User: The target is a DUF2147 domain-containing protein from Alphaproteobacteria.

Target sequence: MKRLILAAGATLALAGMAMADPAAGTWQTEPGDTGGYLHVAIAPCGAQVCGTIKAAYDKNGAKQNDYEHAGKRMLWDMQPGGDGSYSGGQIWAPDSGKTYGSKMSLAGNTLTVKGCVAGGLICRGQAWKRVN

Starting minibinder: SPEGYFDPFYVIPLYEEPLVEAVDEVTSKYPEEIVKRLRENPEYEAKFEKIMDDYHKDVMAARKAGIELTDISEYLEAIKKVMREIIAEIEAQ

Predicted complex (target, then binder):
Amino acid sequence: MKRLILAAGATLALAGMAMADPAAGTWQTEPGDTGGYLHVAIAPCGAQVCGTIKAAYDKNGAKQNDYEHAGKRMLWDMQPGGDGSYSGGQIWAPDSGKTYGSKMSLAGNTLTVKGCVAGGLICRGQAWKRVN
Amino acid sequence: SPEGYFDPFYVIPLYEEPLVEAVDEVTSKYPEEIVKRLRENPEYEAKFEKIMDDYHKDVMAARKAGIELTDISEYLEAIKKVMREIIAEIEAQ
């Protein structure tokens, strides 16, 4: 009985390694106009990478338990390039309710996340910081 | 209405149609392979992002002052100018 728990733990670790992506984790967005920000959970979704809004925080770092978009998918269709680049994605912006083409670039604990229009030519982005 | 937690793309929804029109005005005059090279280079992308960053700052400053920017032609012309300069470089290769 006790040794089966260790075997189950090892199996989960191996599965986690095989499904892990370097961008996986929780990321903190740059502050918006109010000084508030989001935590976004990034994880593999099939062969792609997706992101889900985990929580919102006010300018003082207080978690906003009534934030209506917690749990909503924010990033999807993101294709890993294998070199820290991610392309072909979509980002849903909760402030406007609009969806844009998206791409990301990972460098250490910084994830540059961009929204784009005009065939990917016109972009703006943020540098997200890894929380975990 | 804006929530103020995540607004990095604010200028894009406000002026998306003029931005797309400005890009199309230039790209419609060139072969698809030239347009593809323009779109695929991160160094070229950074030039447009600089213009959009300046634009975003101006829009956010106006919003805080209770003023609406009514003339965005400077940013649209800067984008088209940079596009033409890059295309000339590509064609010279």

Every structure and binding outcome here is predicted rather than measured.

In the first trial, how would the binder mutation F9N change the interaction with the target?

Advisor: It is predicted to weaken it. F9, in the binder's opening loop, rests against target I91, Y100, K114, G115 and R124. Asparagine gives up that packing and makes a backbone hydrogen bond to R124. A small polar side chain probably cannot cover the surface that the ring buries. The starting design remains the parent sequence.

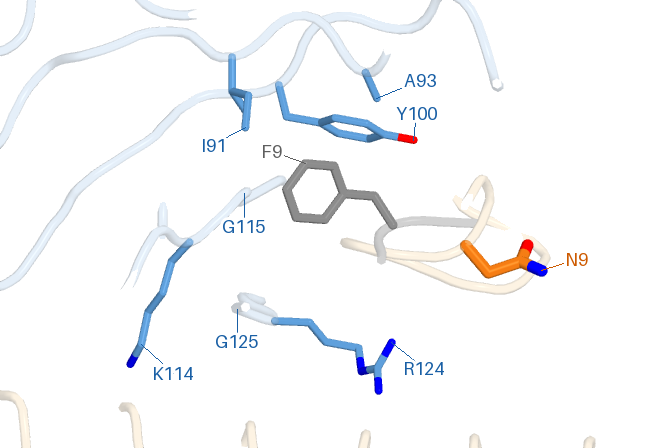
F9N, with the old side chain gray, the new one orange and target residues blue, including I91, Y100 and R124. The close-ups each come from a single predicted structure, whose polar contacts are dashed; some don't hold up in repeat predictions, and the text doesn't count them.

User: How would you describe the impact of Y5S with F9W on binding?

Advisor: Negligible, most likely, by the prediction, so neither is kept. In the binder loop, S5 loses tyrosine's packing against target L38, A56, Y57, Q64 and Y67. W9 retains phenylalanine's partners, adds target V113 and hydrogen-bonds to the R124 backbone. A gain at one site may offset a loss at the other, but the pair cannot establish that.

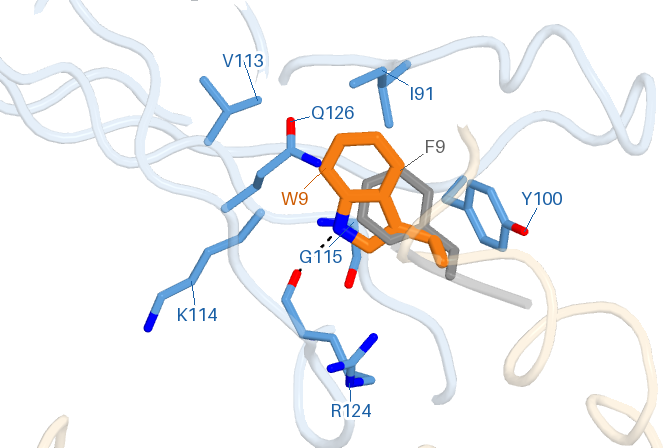
F9W beside target I91, Y100, V113 and R124.

User: Is V23R expected to be affinity-enhancing or affinity-reducing?

Advisor: Expected to be strongly reducing. V23, on the binder's first helix, sits against target A118, L121 and I122. Arginine hydrogen-bonds to the A118 backbone but leaves I122, while binder F48 loses target L121 and binder E49 loses its salt bridge to target K114. A long, charged side chain seems to fit this nonpolar patch poorly.

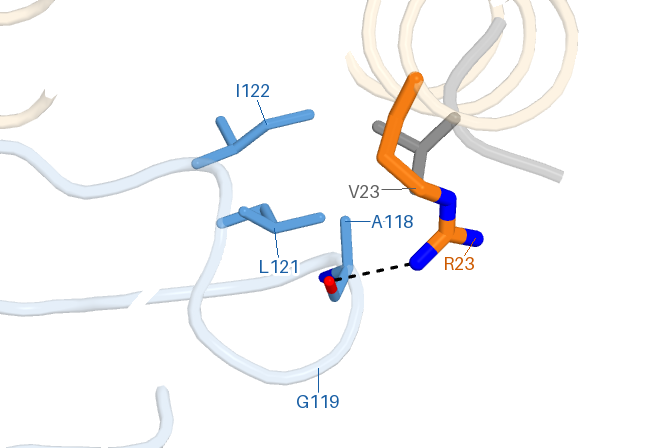
V23R near target A118, L121 and I122.

User: How would V23M with M52W change the interaction?

Advisor: It would weaken it considerably, as modelled. Binder M23 keeps target A118 and L121 but loses I122, while W52, on the third helix, still meets I122 and R124. Binder V20 also comes away from target A118. Extra bulk may unsettle the fit, though either mutation could be responsible.

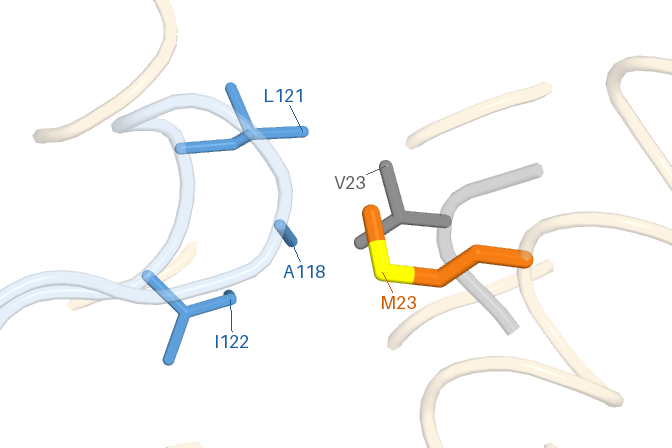
V23M with target A118, L121 and I122.

User: What is the impact of F6L together with V23L?

Advisor: Strongly negative, the prediction says. Binder F6 nestles among target T29, L38, M74, I91, A93, P94, Q126 and W128. With both mutations the binder shifts, leaving L6 against only target G36 and L23 against only A118. Hydrophobicity alone appears insufficient, and shape probably matters at one or both sites.

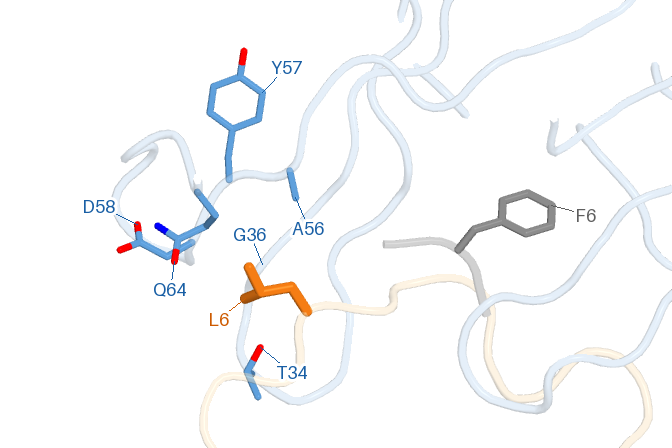
F6L, with the old binder laid onto the new pose, near target G36, A56 and Y57.

User: Is Y5F with I12F expected to enhance or reduce affinity?

Advisor: Expected to enhance it, and this becomes the parent sequence. Binder F5 keeps tyrosine's partners and adds target Y37. On the first helix, I12 meets only target Y100 and V117, whereas F12 also reaches G115, C116, C123 and R124. The broader ring plausibly fills space that isoleucine leaves open, although this trial does not separate the mutations.

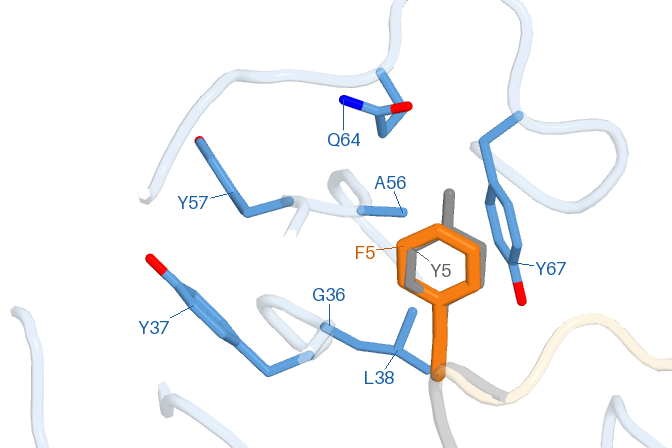
Y5F among target Y37, L38, Y57, Q64 and Y67.

User: How would F5Y with L19I change the interaction?

Advisor: It likely wouldn't change it, according to the prediction, and the parent sequence stays. Binder Y5 keeps the same packing and hydrogen-bonds to target Q64. On the first helix, L19 only grazes target V117, while I19 settles against I122. Tolerance of the restored tyrosine hints that F12 drives the preceding gain, though L19I clouds the comparison.

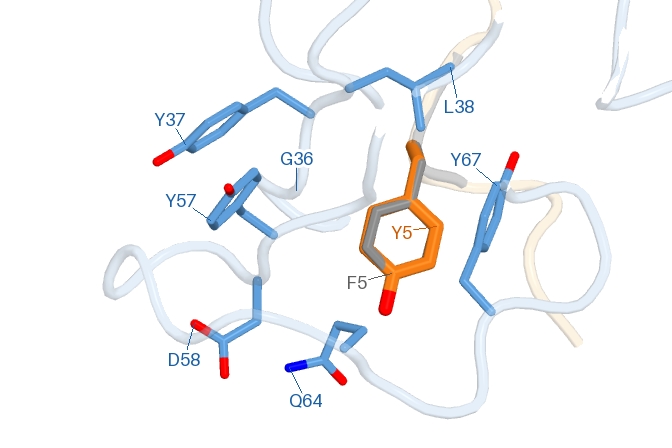
F5Y beside target Y57, Q64 and Y67.

User: How would you describe the impact of F9R with F12I?

Advisor: Strongly negative in the prediction. Both binder positions lose their packing against everything but target R124. R9 forms a salt bridge with target E30 and a backbone hydrogen bond to R124, but also brings its positive charge close to that arginine. Losing both rings, perhaps with added repulsion, seems to outweigh the new bonds.

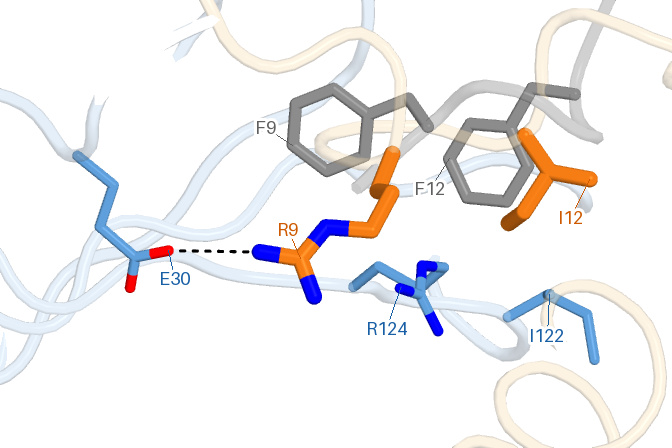
F9R and F12I, with the old binder laid onto the new pose, near target E30, I122 and R124.

User: Is E16V expected to be affinity-enhancing or affinity-reducing?

Advisor: Expected to be reducing. E16, on the binder's first helix, lies against target V117, while the shorter valine finds no lasting contact. The loop's bonds also change: binder D7 gains hydrogen bonds to target S96 and Y100, but binder G4 loses those to D33 and T34. The cost may therefore be partly indirect.

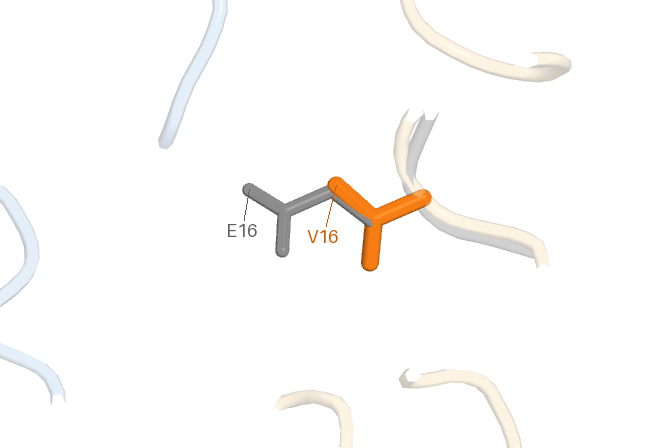
E16V, with the old binder laid onto the new pose and no target residue close enough to draw.

User: How would P13H change the interaction with the target?

Advisor: It is predicted to strengthen it, and H13 joins the parent sequence. P13, on the binder's first helix, simply leans on target K98. Histidine contacts S96, hydrogen-bonds to K98 and makes backbone hydrogen bonds to K98 and Y100. Unlike proline, it offers a polar ring and a backbone NH, which probably suit this polar edge of the site.

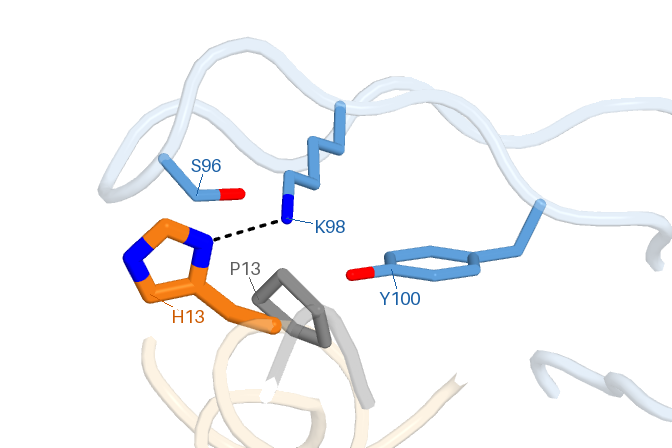
P13H with target S96, K98 and Y100.

User: What impact would E3G with R39K have on binding?

Advisor: Negligible, as computed, so neither is carried forward. Binder position 3 only skims the target with either residue. On the second helix, K39 preserves arginine's hydrogen bond to the target G119 backbone and adds contact with L121. One long, positive side chain apparently stands in for the other.

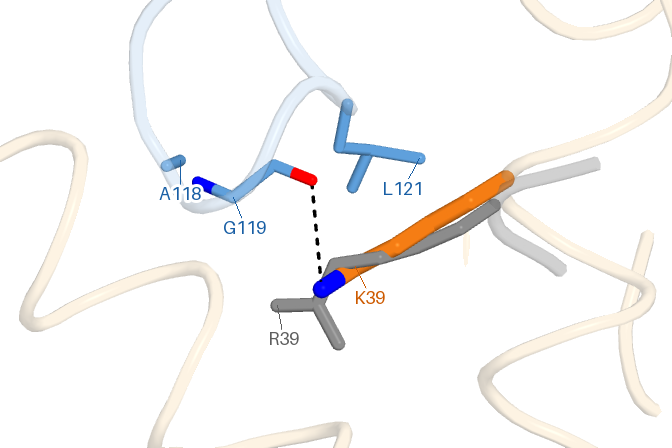
R39K near target A118, G119 and L121.

User: Is G4S with F5M expected to enhance or reduce affinity?

Advisor: Expected to do neither, leaving the parent sequence unchanged. Binder S4 still bonds to target D33 and T34, though glycine's backbone-to-backbone bond with T34 goes. M5 keeps the ring's partners, adds target L38 and forms a backbone bond with G32. Flexible, nonpolar methionine seems able to cover much the same surface.

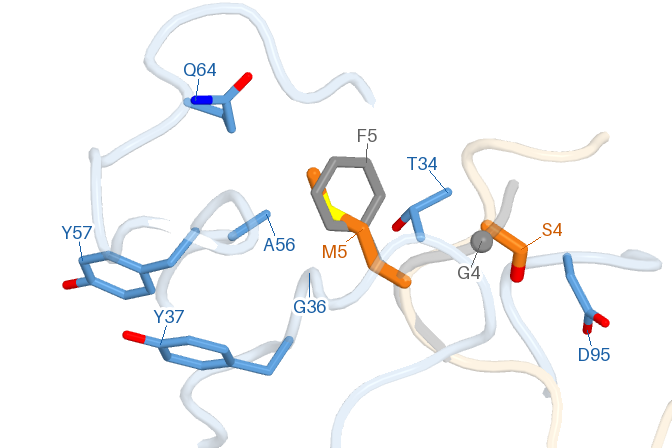
F5M and G4S beside target T34, G36, Y57 and Q64.

User: How would V20I change the interaction?

Advisor: It likely wouldn't, going by the prediction, and it is not kept. Either residue on the binder's first helix touches just target A118, so the extra carbon finds no new partner.

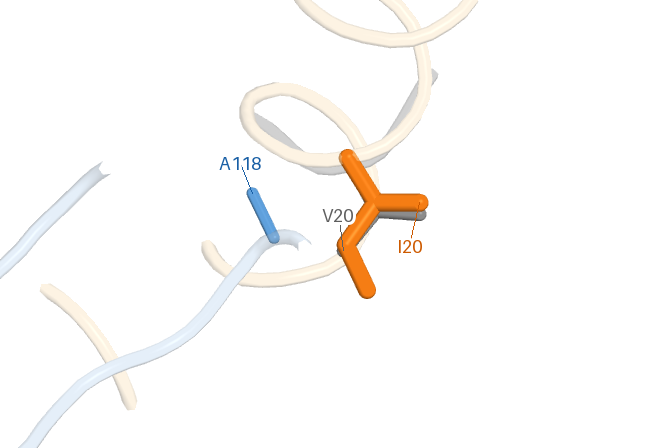
V20I next to target A118.

User: How would you describe the impact of E49T?

Advisor: Most likely negligible, as modelled, so E49 stays. From the binder's third helix, it forms a salt bridge with target K114 and lies against C123 and R124. Threonine trades these for a hydrogen bond to the C123 backbone. The bridge may be dispensable because binder E45 also pairs with K114.

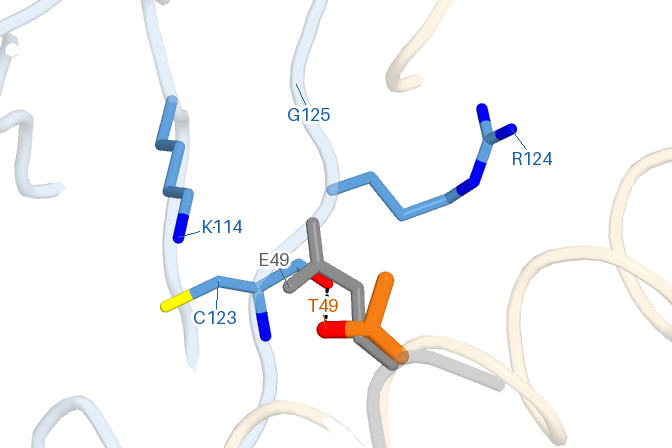
E49T with target K114, C123 and R124.

User: Is F5R with L38M expected to be affinity-enhancing or affinity-reducing?

Advisor: Expected to be reducing. Binder R5 leaves the ring's site at target A56, Y57, Q64 and Y67 and merely brushes G32, D33 and D95. Neighbouring binder G4 loses its bonds to target T34. On the second helix, binder M38 meets target L121 just as leucine does. The contacts point toward F5R, but it is not tested alone.

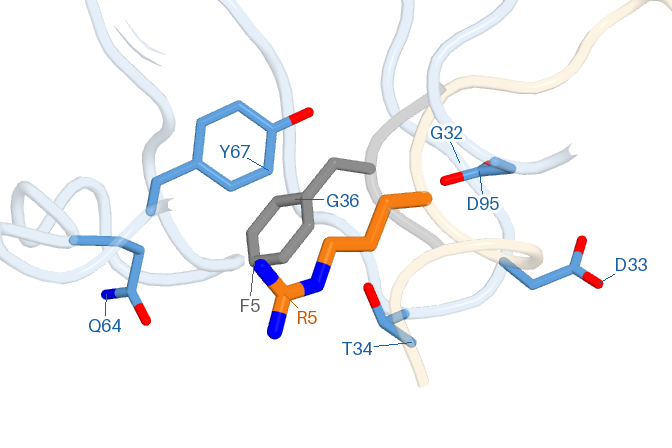
F5R near target G32, D33, Y67 and D95.

User: How would E49D change the interaction?

Advisor: No real change is predicted, and the parent sequence stands. The shorter binder D49 keeps the salt bridge to target K114 but loses contact with C123 and R124. As with threonine, that packing seems to contribute little.

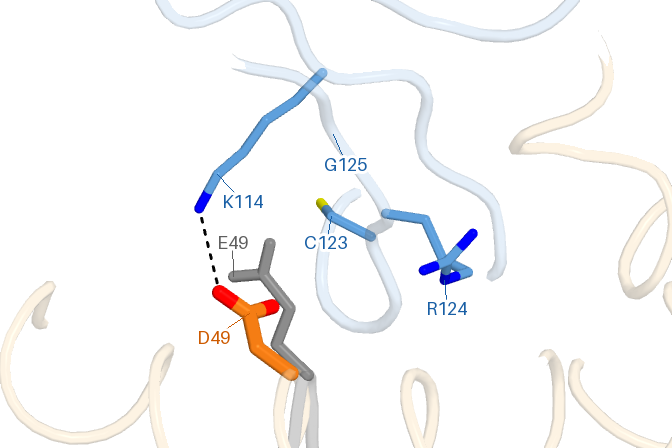
E49D beside target K114, C123 and R124.

User: What is the impact of R39D on binding?

Advisor: Negligible, the prediction suggests, so R39 remains. Aspartate loses the contact and hydrogen bond with target G119 and finds no stable replacement. Since even a charge reversal is tolerated, this binder position is probably peripheral.

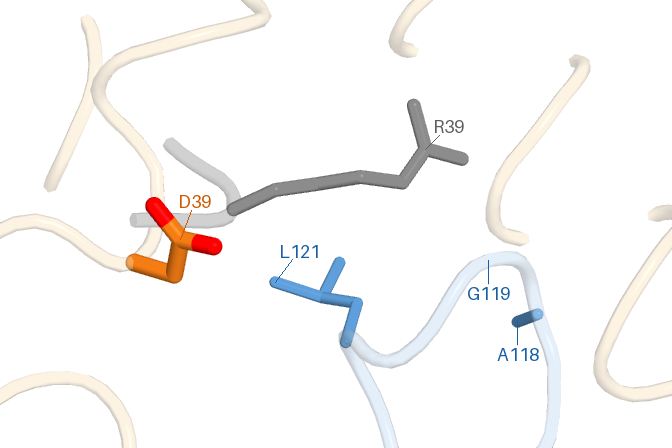
R39D with target A118, G119 and L121.

User: Is E3V with F9R expected to enhance or reduce affinity?

Advisor: Expected to reduce it sharply. Binder V3 gains contact with target G36 and Y37 and a backbone bond to T34, where glutamate hardly engages. R9, however, keeps only target G115 of the ring's partners, and binder G4 loses its backbone pairing with D33 and T34. F9R is not isolated, but the result agrees with F9N in suggesting that this site prefers a ring.

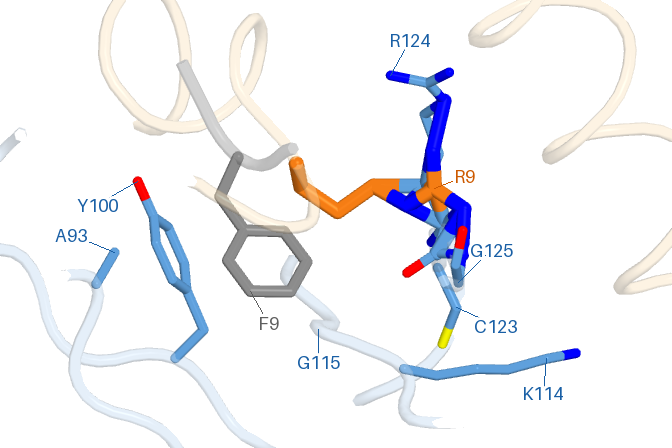
F9R among target Y100, K114, G115 and R124.

User: Which design comes out best overall?

Advisor: The one carrying Y5F, I12F and P13H. It is predicted to bind far better than the start, with a confidently modelled interface.

Final sequence: SPEGFFDPFYVFHLYEEPLVEAVDEVTSKYPEEIVKRLRENPEYEAKFEKIMDDYHKDVMAARKAGIELTDISEYLEAIKKVMREIIAEIEAQ

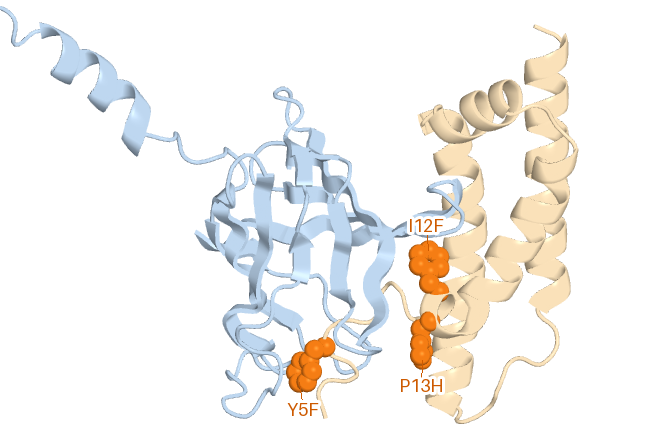
The final complex, with the target pale blue, the binder pale orange and side chains that differ from the start as orange spheres.

User: What does this target want from a binder?

Advisor: The predictions favor aromatic side chains in the binder's opening loop and first helix: F6 against target M74, I91 and W128, F9 against I91, Y100 and R124, and F12 against Y100, V117 and C123. Binder position 5 covers the surface around target Y57 and Y67 with phenylalanine, tyrosine or methionine. Around this core, they favor backbone bonds from binder G4 to target D33 and T34, a hydrogen-bonding H13 beside target K98, E16 rather than valine against V117, and a compact V23 against A118, L121 and I122.

Binder positions 39 and 49 tolerate changes in charge, and position 20 accepts isoleucine, all without predicted gain. The changes to avoid are asparagine or arginine at 9 and larger side chains at 23, with paired mutations also casting doubt on arginine at 5, leucine at 6 and tryptophan at 52.